The target was the HalOD1 output domain-containing protein from Natrinema, or possibly one domain of it: MDCESVIHTIVTSVSKATGKNPTEIPPLYNSIDVDALADLFGPQSTDSHHFPSDTVNFQYEGCDVTVFADGEVVVKGPE

The starting design was a 78-residue minibinder: SNNEALGVSDADLERLIELYILLNKYGGLATARRRRKAAEIVAQIRKILDRVGPDVKHLDVIRIRAYAEELERRLAAQ

The predicted pose of the binder on its target:
């Protein structure tokens, strides 16, 4: 899993959920710090364990987006 | 296809959208690395847009061109 693939999945999933083309959706970096999203996949610190259930959750174009450390993306909405 | 009727091959449109989506990571231009990567992606977009031509009526192409031009201006401003 890498951040570029996850970003692609987020944008395309939100595009499908909203019925908007990807070019009609504001850039993801307007809704979440993309470095913070990348930290979900980053190297673990010396005292850390990788927890596969770690997630990032945020709102994007009226959708609830949840990203899991394994690269899975769940999009719900829009309401 | 409808894309070809609007002046862009399916393959070129698919590639433009892929590159546009990558700019969701790099287009904020937050660091020198991201600026360099964004410049690379915009150059690839420009190469395709030059092949497709300036008279394209496809709305996605028009939007991508406008965004790429805006990023070109921001990258030039340093």
């Amino acid at each position: 899993m890498d951040c570029e693939s996850v970003i692609h999945t987020i944008v395309t999933s939100v595009s499908k959920a909203t019925g908007k083309n990807p070019t009609e959706i504001p850039p993801l970096y307007n809704s979440i710090d993309v470095d913070a999203l990348a930290d979900l996949f980053g190297p673990q610190s010396t005292d850390s364990h990788h927890f596969p259930s770690d997630t990032v959750n945020f709102q994007y174009e009226g959708c609830d987006v949840t990203v899991f450390a394994d690269g899975e993306v769940v999009v719900k909405g829009p309401e | 296809s409808n894309n070809e009727a609007l002046g862009v091959s399916d393959a070129d449109l698919e590639r433009l959208i892929e590159l546009y989506i990558l700019l969701n990571k790099y287009g904020g231009l937050a660091t020198a690395r991201r600026r360099r990567k964004a410049a690379e992606i915009v150059a690839q977009i420009r190469k395709i847009l030059d092949r497709v031509g300036p008279d394209v009526k496809h709305l996605d192409v028009i939007r991508i061109r406008a965004y790429a031009e805006e990023l070109e201006r921001r990258l030039a401003a340093q």

The site included a target helix bearing Glu4, Ile7, His8 and Val11, the stretch from Asn21 to Tyr29, and Asp35. The binder's second helix lay against that target helix and reached across to Pro22 and Leu28. Its fourth helix met the target's Thr23, Glu24 and Tyr29, and its third touched Asp35. Every structure and binding outcome here was computed, and none was measured. Each variant was compared with the baseline, meaning the best design up to that point.

The first substitution, R63M, replaced an arginine in the binder's fourth helix that lay against the target's Thr23 and Glu24 and formed a salt bridge with the latter. The variant lost a great deal of predicted affinity. It could not be placed reliably on the target, so its contacts were unknown. Methionine is long and flexible but uncharged, which made the missing salt bridge a plausible cause.

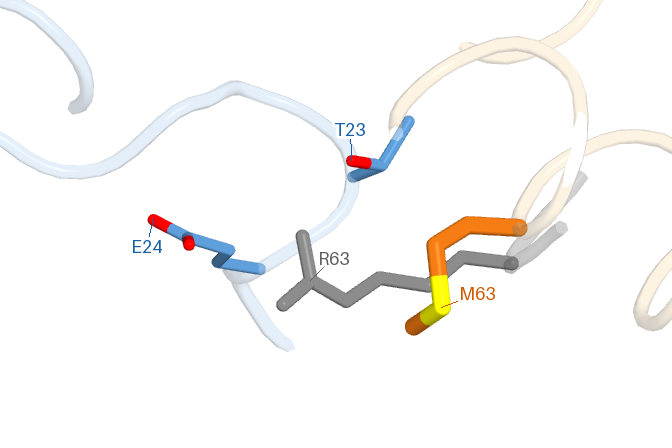
R63M beside target Thr23 and Glu24, with the old side chain in gray, the new one in orange and the target's residues in blue. Here and below, any dashes link polar atoms that lie close in one sampled model; a bond that most other predictions lack is treated as absent in the text.

Farther along that helix, R74L changed an arginine that only grazed the target's Tyr29. Modelled affinity held about steady. The leucine made no lasting contact, suggesting that this position contributed little, and the starting design remained the baseline.

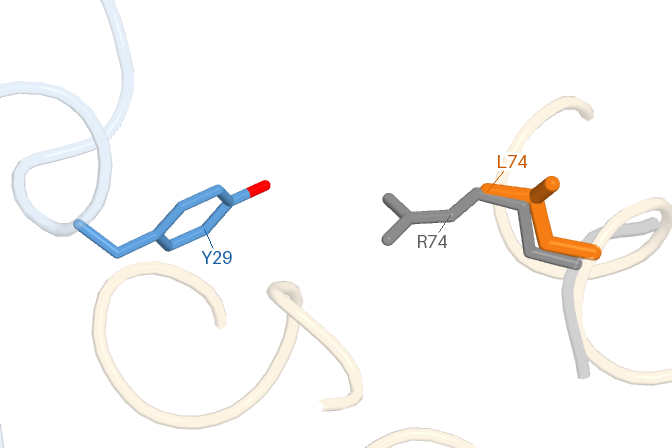
R74L shown with target Tyr29.

In the binder's second helix, I21V shortened an isoleucine nestled against the target's His8, Val11 and Pro22. Judged against the baseline, it conferred weaker predicted binding. Valine kept His8 and Val11 but no longer reached Pro22, so isoleucine's extra carbon probably helped span this patch.

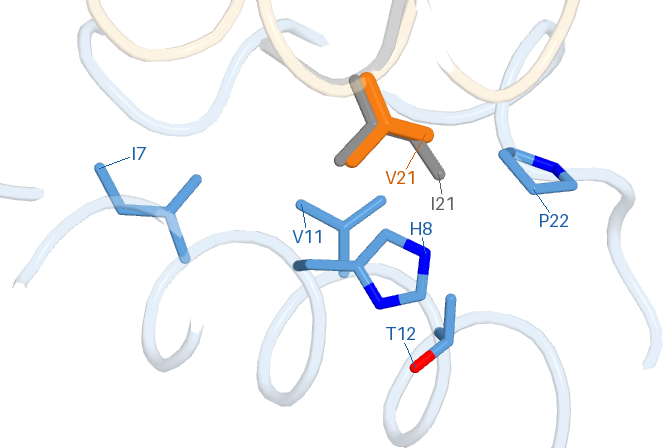
I21V among target Ile7, His8, Val11, Thr12 and Pro22.

Next door, L22F put an aromatic ring in place of a leucine that rested on the target's Glu4. Our model estimated that it diminished binding. Phenylalanine still touched Glu4, so the contacts did not explain the loss, although the added bulk had found no new partner.

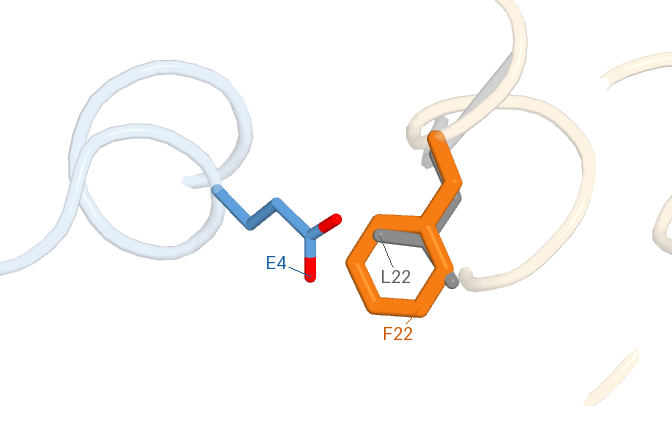
L22F shown with target Glu4.

K37N changed a lysine in the binder's third helix that had no persistent contact with the target. In the prediction, it appeared to compromise binding. No dependable bound arrangement emerged. The cause may have been indirect, since asparagine suits helices less well than lysine and the substitution removed a positive charge from the binder of an acidic target.

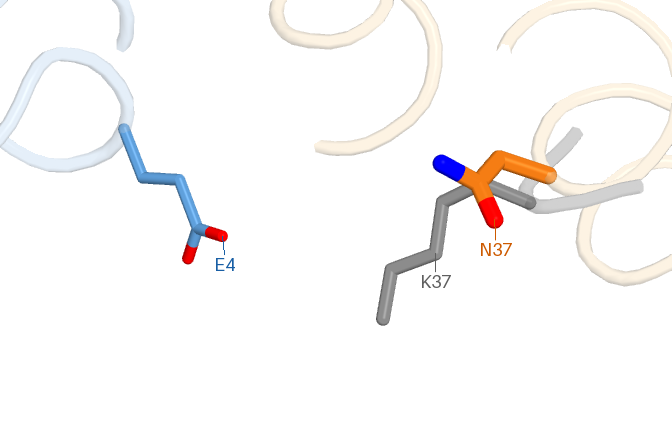
K37N shown with target Glu4.

Also in the third helix, R34Q replaced an arginine that formed a salt bridge with the target's Asp35. Under this substitution, computed binding was better. Glutamine kept the same partner through a hydrogen bond. A shorter, neutral side chain may have been less costly to hold in place, though the contacts alone did not settle this. R34Q entered the baseline.

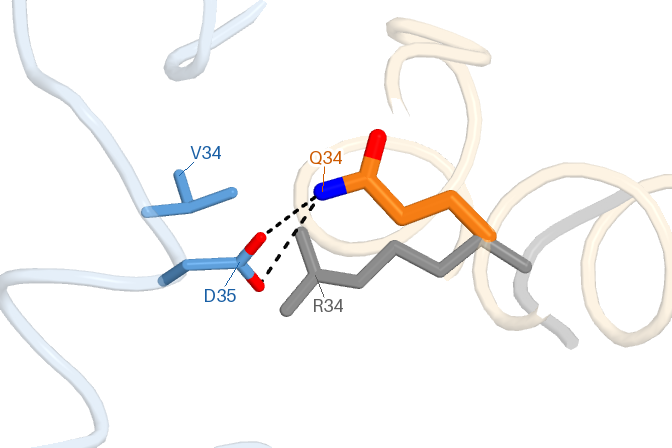
R34Q beside target Val34 and Asp35.

R63L returned to the binder's Arg63, which in this baseline hydrogen-bonded to the target's Thr23 while keeping its packing and its salt bridge to Glu24. The variant lost much of its predicted affinity, and its position on the target was uncertain. Like methionine, leucine offered only hydrocarbon-like surface where polar interactions seemed to matter.

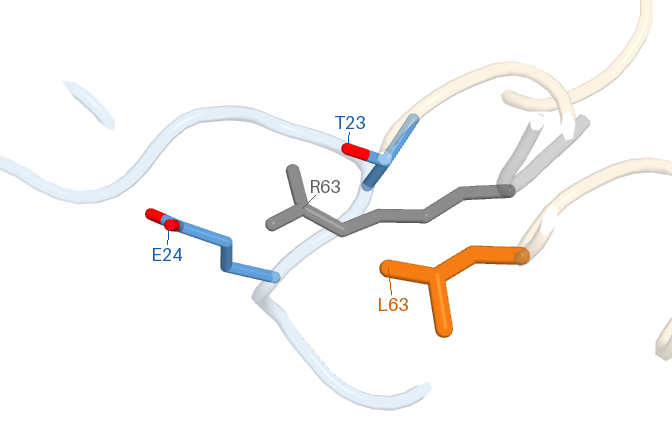
R63L beside target Thr23 and Glu24.

With L22N, the second-helix leucine lying against the target's Glu4 became a small polar residue. Modelled affinity fell steeply, and no trustworthy complex was obtained. Together with the phenylalanine result, this suggested a preference for a medium-sized aliphatic side chain, perhaps partly to support the binder's own helix.

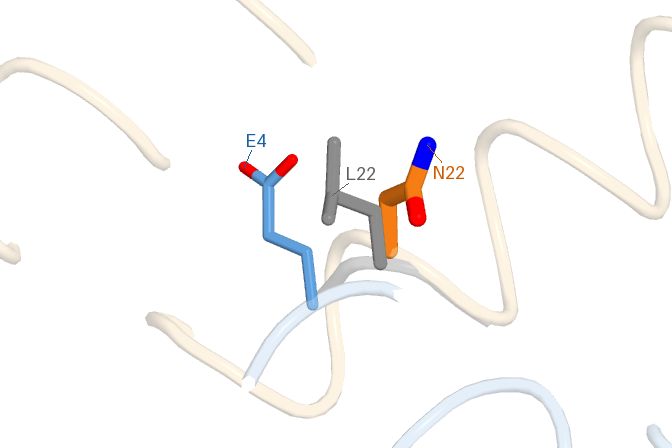
L22N shown with target Glu4.

A30K altered the loop between the binder's second and third helices, where alanine made no regular contact with the target. Compared with the baseline, it conferred improved predicted binding. Lysine found no steady partner either, so direct contacts did not account for the gain. Longer-range attraction to the negatively charged target was one possibility. A30K was carried forward with R34Q.

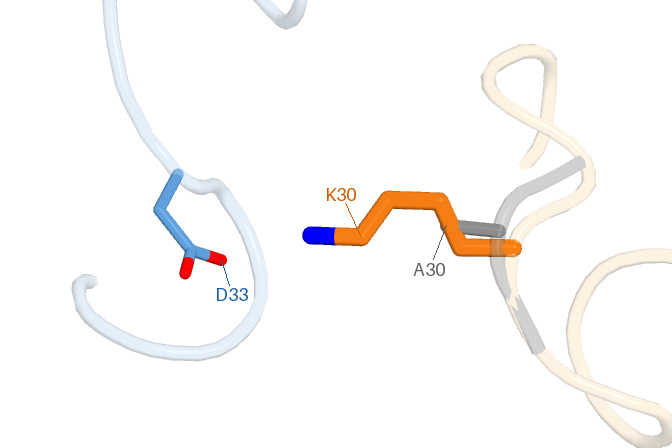
A30K shown with target Asp33.

Back in the second helix, K25M replaced a lysine that leaned on the target's Glu4 and Ile7. Our model estimated that it boosted binding. Methionine retained both contacts and added the target's Cys3. The lysine had been packing without forming a salt bridge, so a nonpolar chain of similar reach probably did that job better, with no charge to shield from water. K25M joined R34Q and A30K in the baseline.

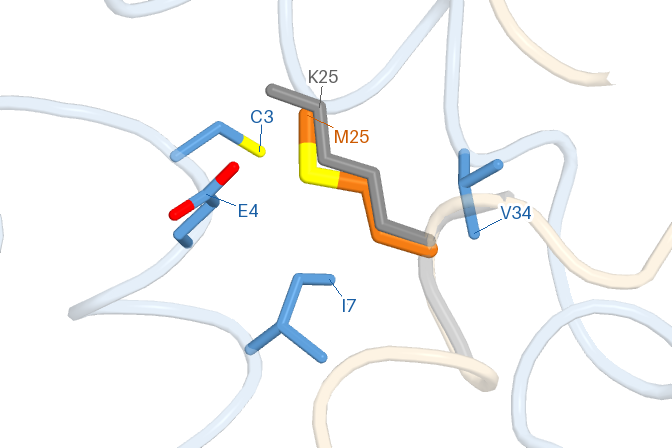
K25M among target Cys3, Glu4, Ile7 and Val34.

N24R changed the neighbouring binder asparagine, which touched the target's Val11 and Leu28 and hydrogen-bonded to the Leu28 backbone. In the calculation, it appeared to compromise binding severely. Arginine instead bonded to the backbone of the target's Ile25 and lay on Pro27, and the whole binder shifted. The binder's Ile17, Glu18 and Leu22 gained contacts with the target's Thr23, His8 and Ile7, respectively. Meanwhile, binder Tyr20 and Ile21 lost target Pro22, and binder Met25 lost target Cys3. The longer side chain apparently could not fit the original arrangement, and the new contacts did not compensate.

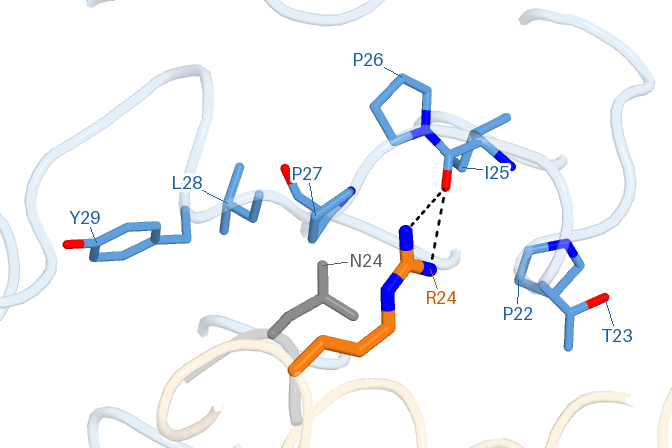
N24R among target Pro22, Thr23, Ile25, Pro26, Pro27, Leu28 and Tyr29.

R63Y placed a tyrosine where the binder's arginine touched the target's Thr23 and paired with Glu24. Under this substitution, predicted binding was worse. Tyrosine stayed against Thr23 but lost Glu24, while the binder's Asn24 picked up the target's Pro27. Packing on Thr23 seemed insufficient to make up for the salt bridge.

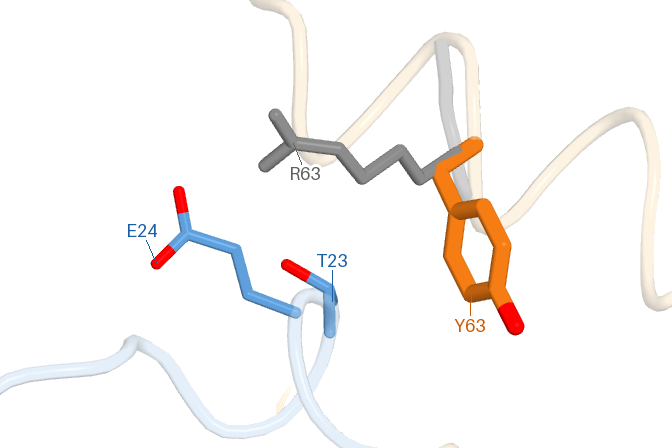
R63Y beside target Thr23 and Glu24.

One turn along the fourth helix, Y67W replaced a tyrosine that hydrogen-bonded to the target's Tyr29. The variant lost modelled affinity. Tryptophan settled against the target's Pro27 without that bond, suggesting that a well-placed hydroxyl was worth more here than a larger ring.

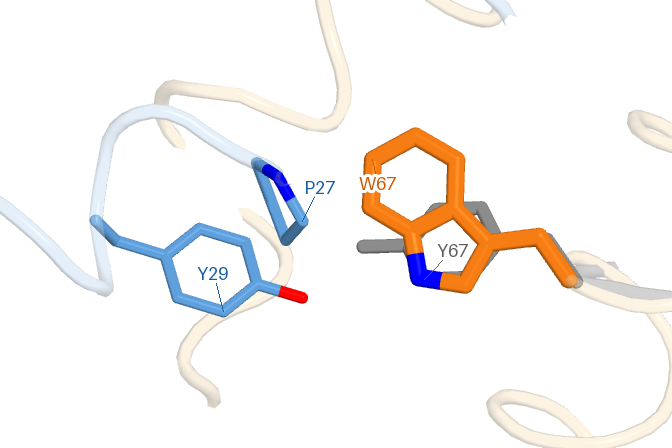
Y67W beside target Pro27 and Tyr29.

N24E put an acidic residue in place of the binder asparagine that touched the target's Val11 and bonded to the Leu28 backbone. Computed affinity fell sharply. Glutamate contacted Val11 and Pro27 but lost Leu28 altogether. Both replacements at this position were longer than asparagine and lost the same bond despite their opposite charges, which pointed to size and hydrogen-bond geometry as the likely constraints.

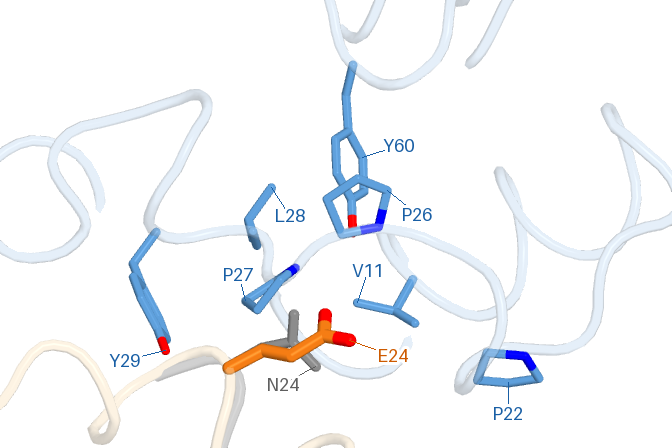
N24E among target Val11, Pro22, Pro26, Pro27, Leu28, Tyr29 and Tyr60.

In the fourth helix, I64D replaced an isoleucine that sat against the target's Thr23. Relative to the baseline, it conferred greatly diminished predicted binding. Aspartate held no stable contact, although the binder's Asp60 gained one with the target's Asn21. A short, charged side chain probably could not supply the nonpolar cover that isoleucine had given Thr23.

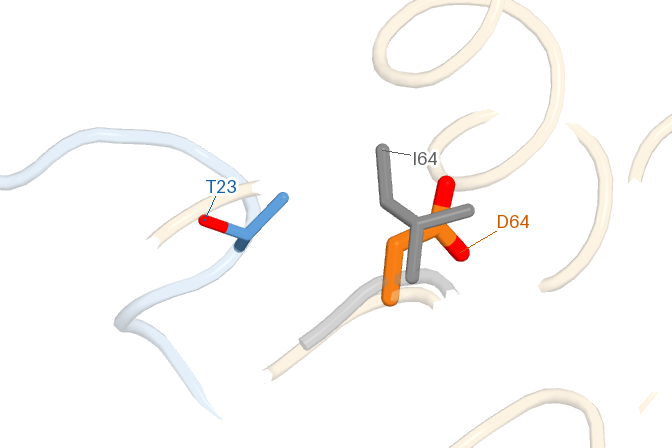
I64D shown with target Thr23.

R63D reversed the charge of the binder arginine that rested on the target's Thr23 and bridged to Glu24. Our model estimated that it diminished binding. Aspartate merely brushed Thr23 and could not pair with Glu24. The drop was smaller than with methionine or leucine, although those faced earlier baselines. Loss of the salt bridge thus fitted the direction of all four results at this position without explaining their sizes.

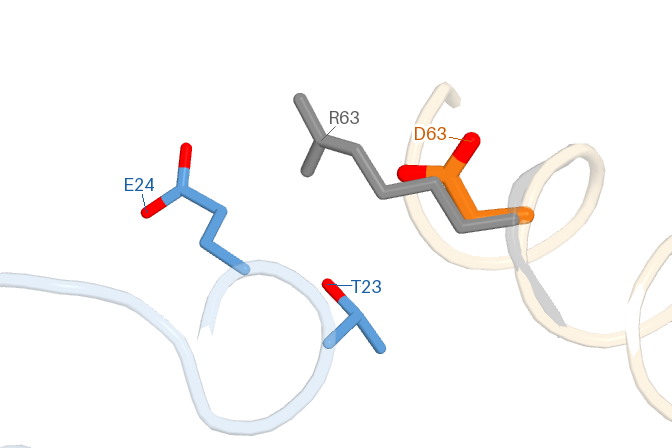
R63D beside target Thr23 and Glu24.

The best design overall carried K25M, A30K and R34Q. It was predicted to bind far better than the starting design, and its interface was modelled with confidence.

Its sequence was: SNNEALGVSDADLERLIELYILLNMYGGLKTARQRRKAAEIVAQIRKILDRVGPDVKHLDVIRIRAYAEELERRLAAQ

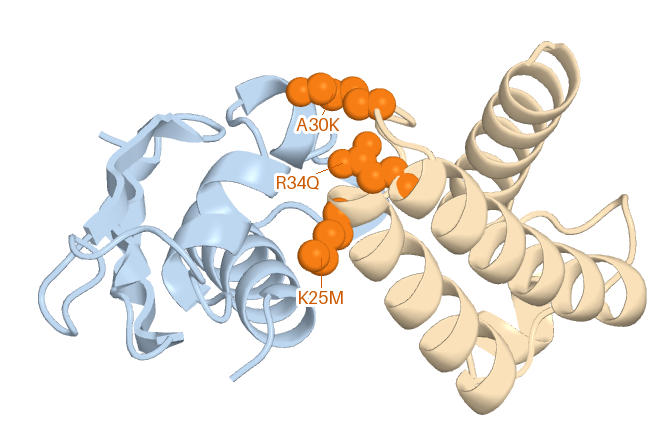
The whole final complex, with the target in pale blue, the binder in pale orange and the side chains from K25M, A30K and R34Q as orange spheres.

Taken together, the predictions favored a binder whose second helix presented well-sized nonpolar side chains: Ile21 spanning the target's His8, Val11 and Pro22, Leu22 against Glu4, and Met25 across Cys3, Glu4 and Ile7. Among these they favored a short amide, the binder's Asn24, bonded to the target's Leu28 backbone. On the binder's fourth helix, they favored nonpolar Ile64 over the target's Thr23, positively charged Arg63 paired with Glu24, and Tyr67 hydrogen-bonded to Tyr29. Glutamine at binder position 34 suited the target's Asp35, and lysines at binder positions 30 and 37 were preferred despite making no steady contact. The changes to avoid, by these predictions, were replacing the binder's Arg63, putting a longer charged residue at 24, shortening Ile21, making 22 aromatic or polar, making 64 acidic, and trading the hydrogen bond of Tyr67 for bulk.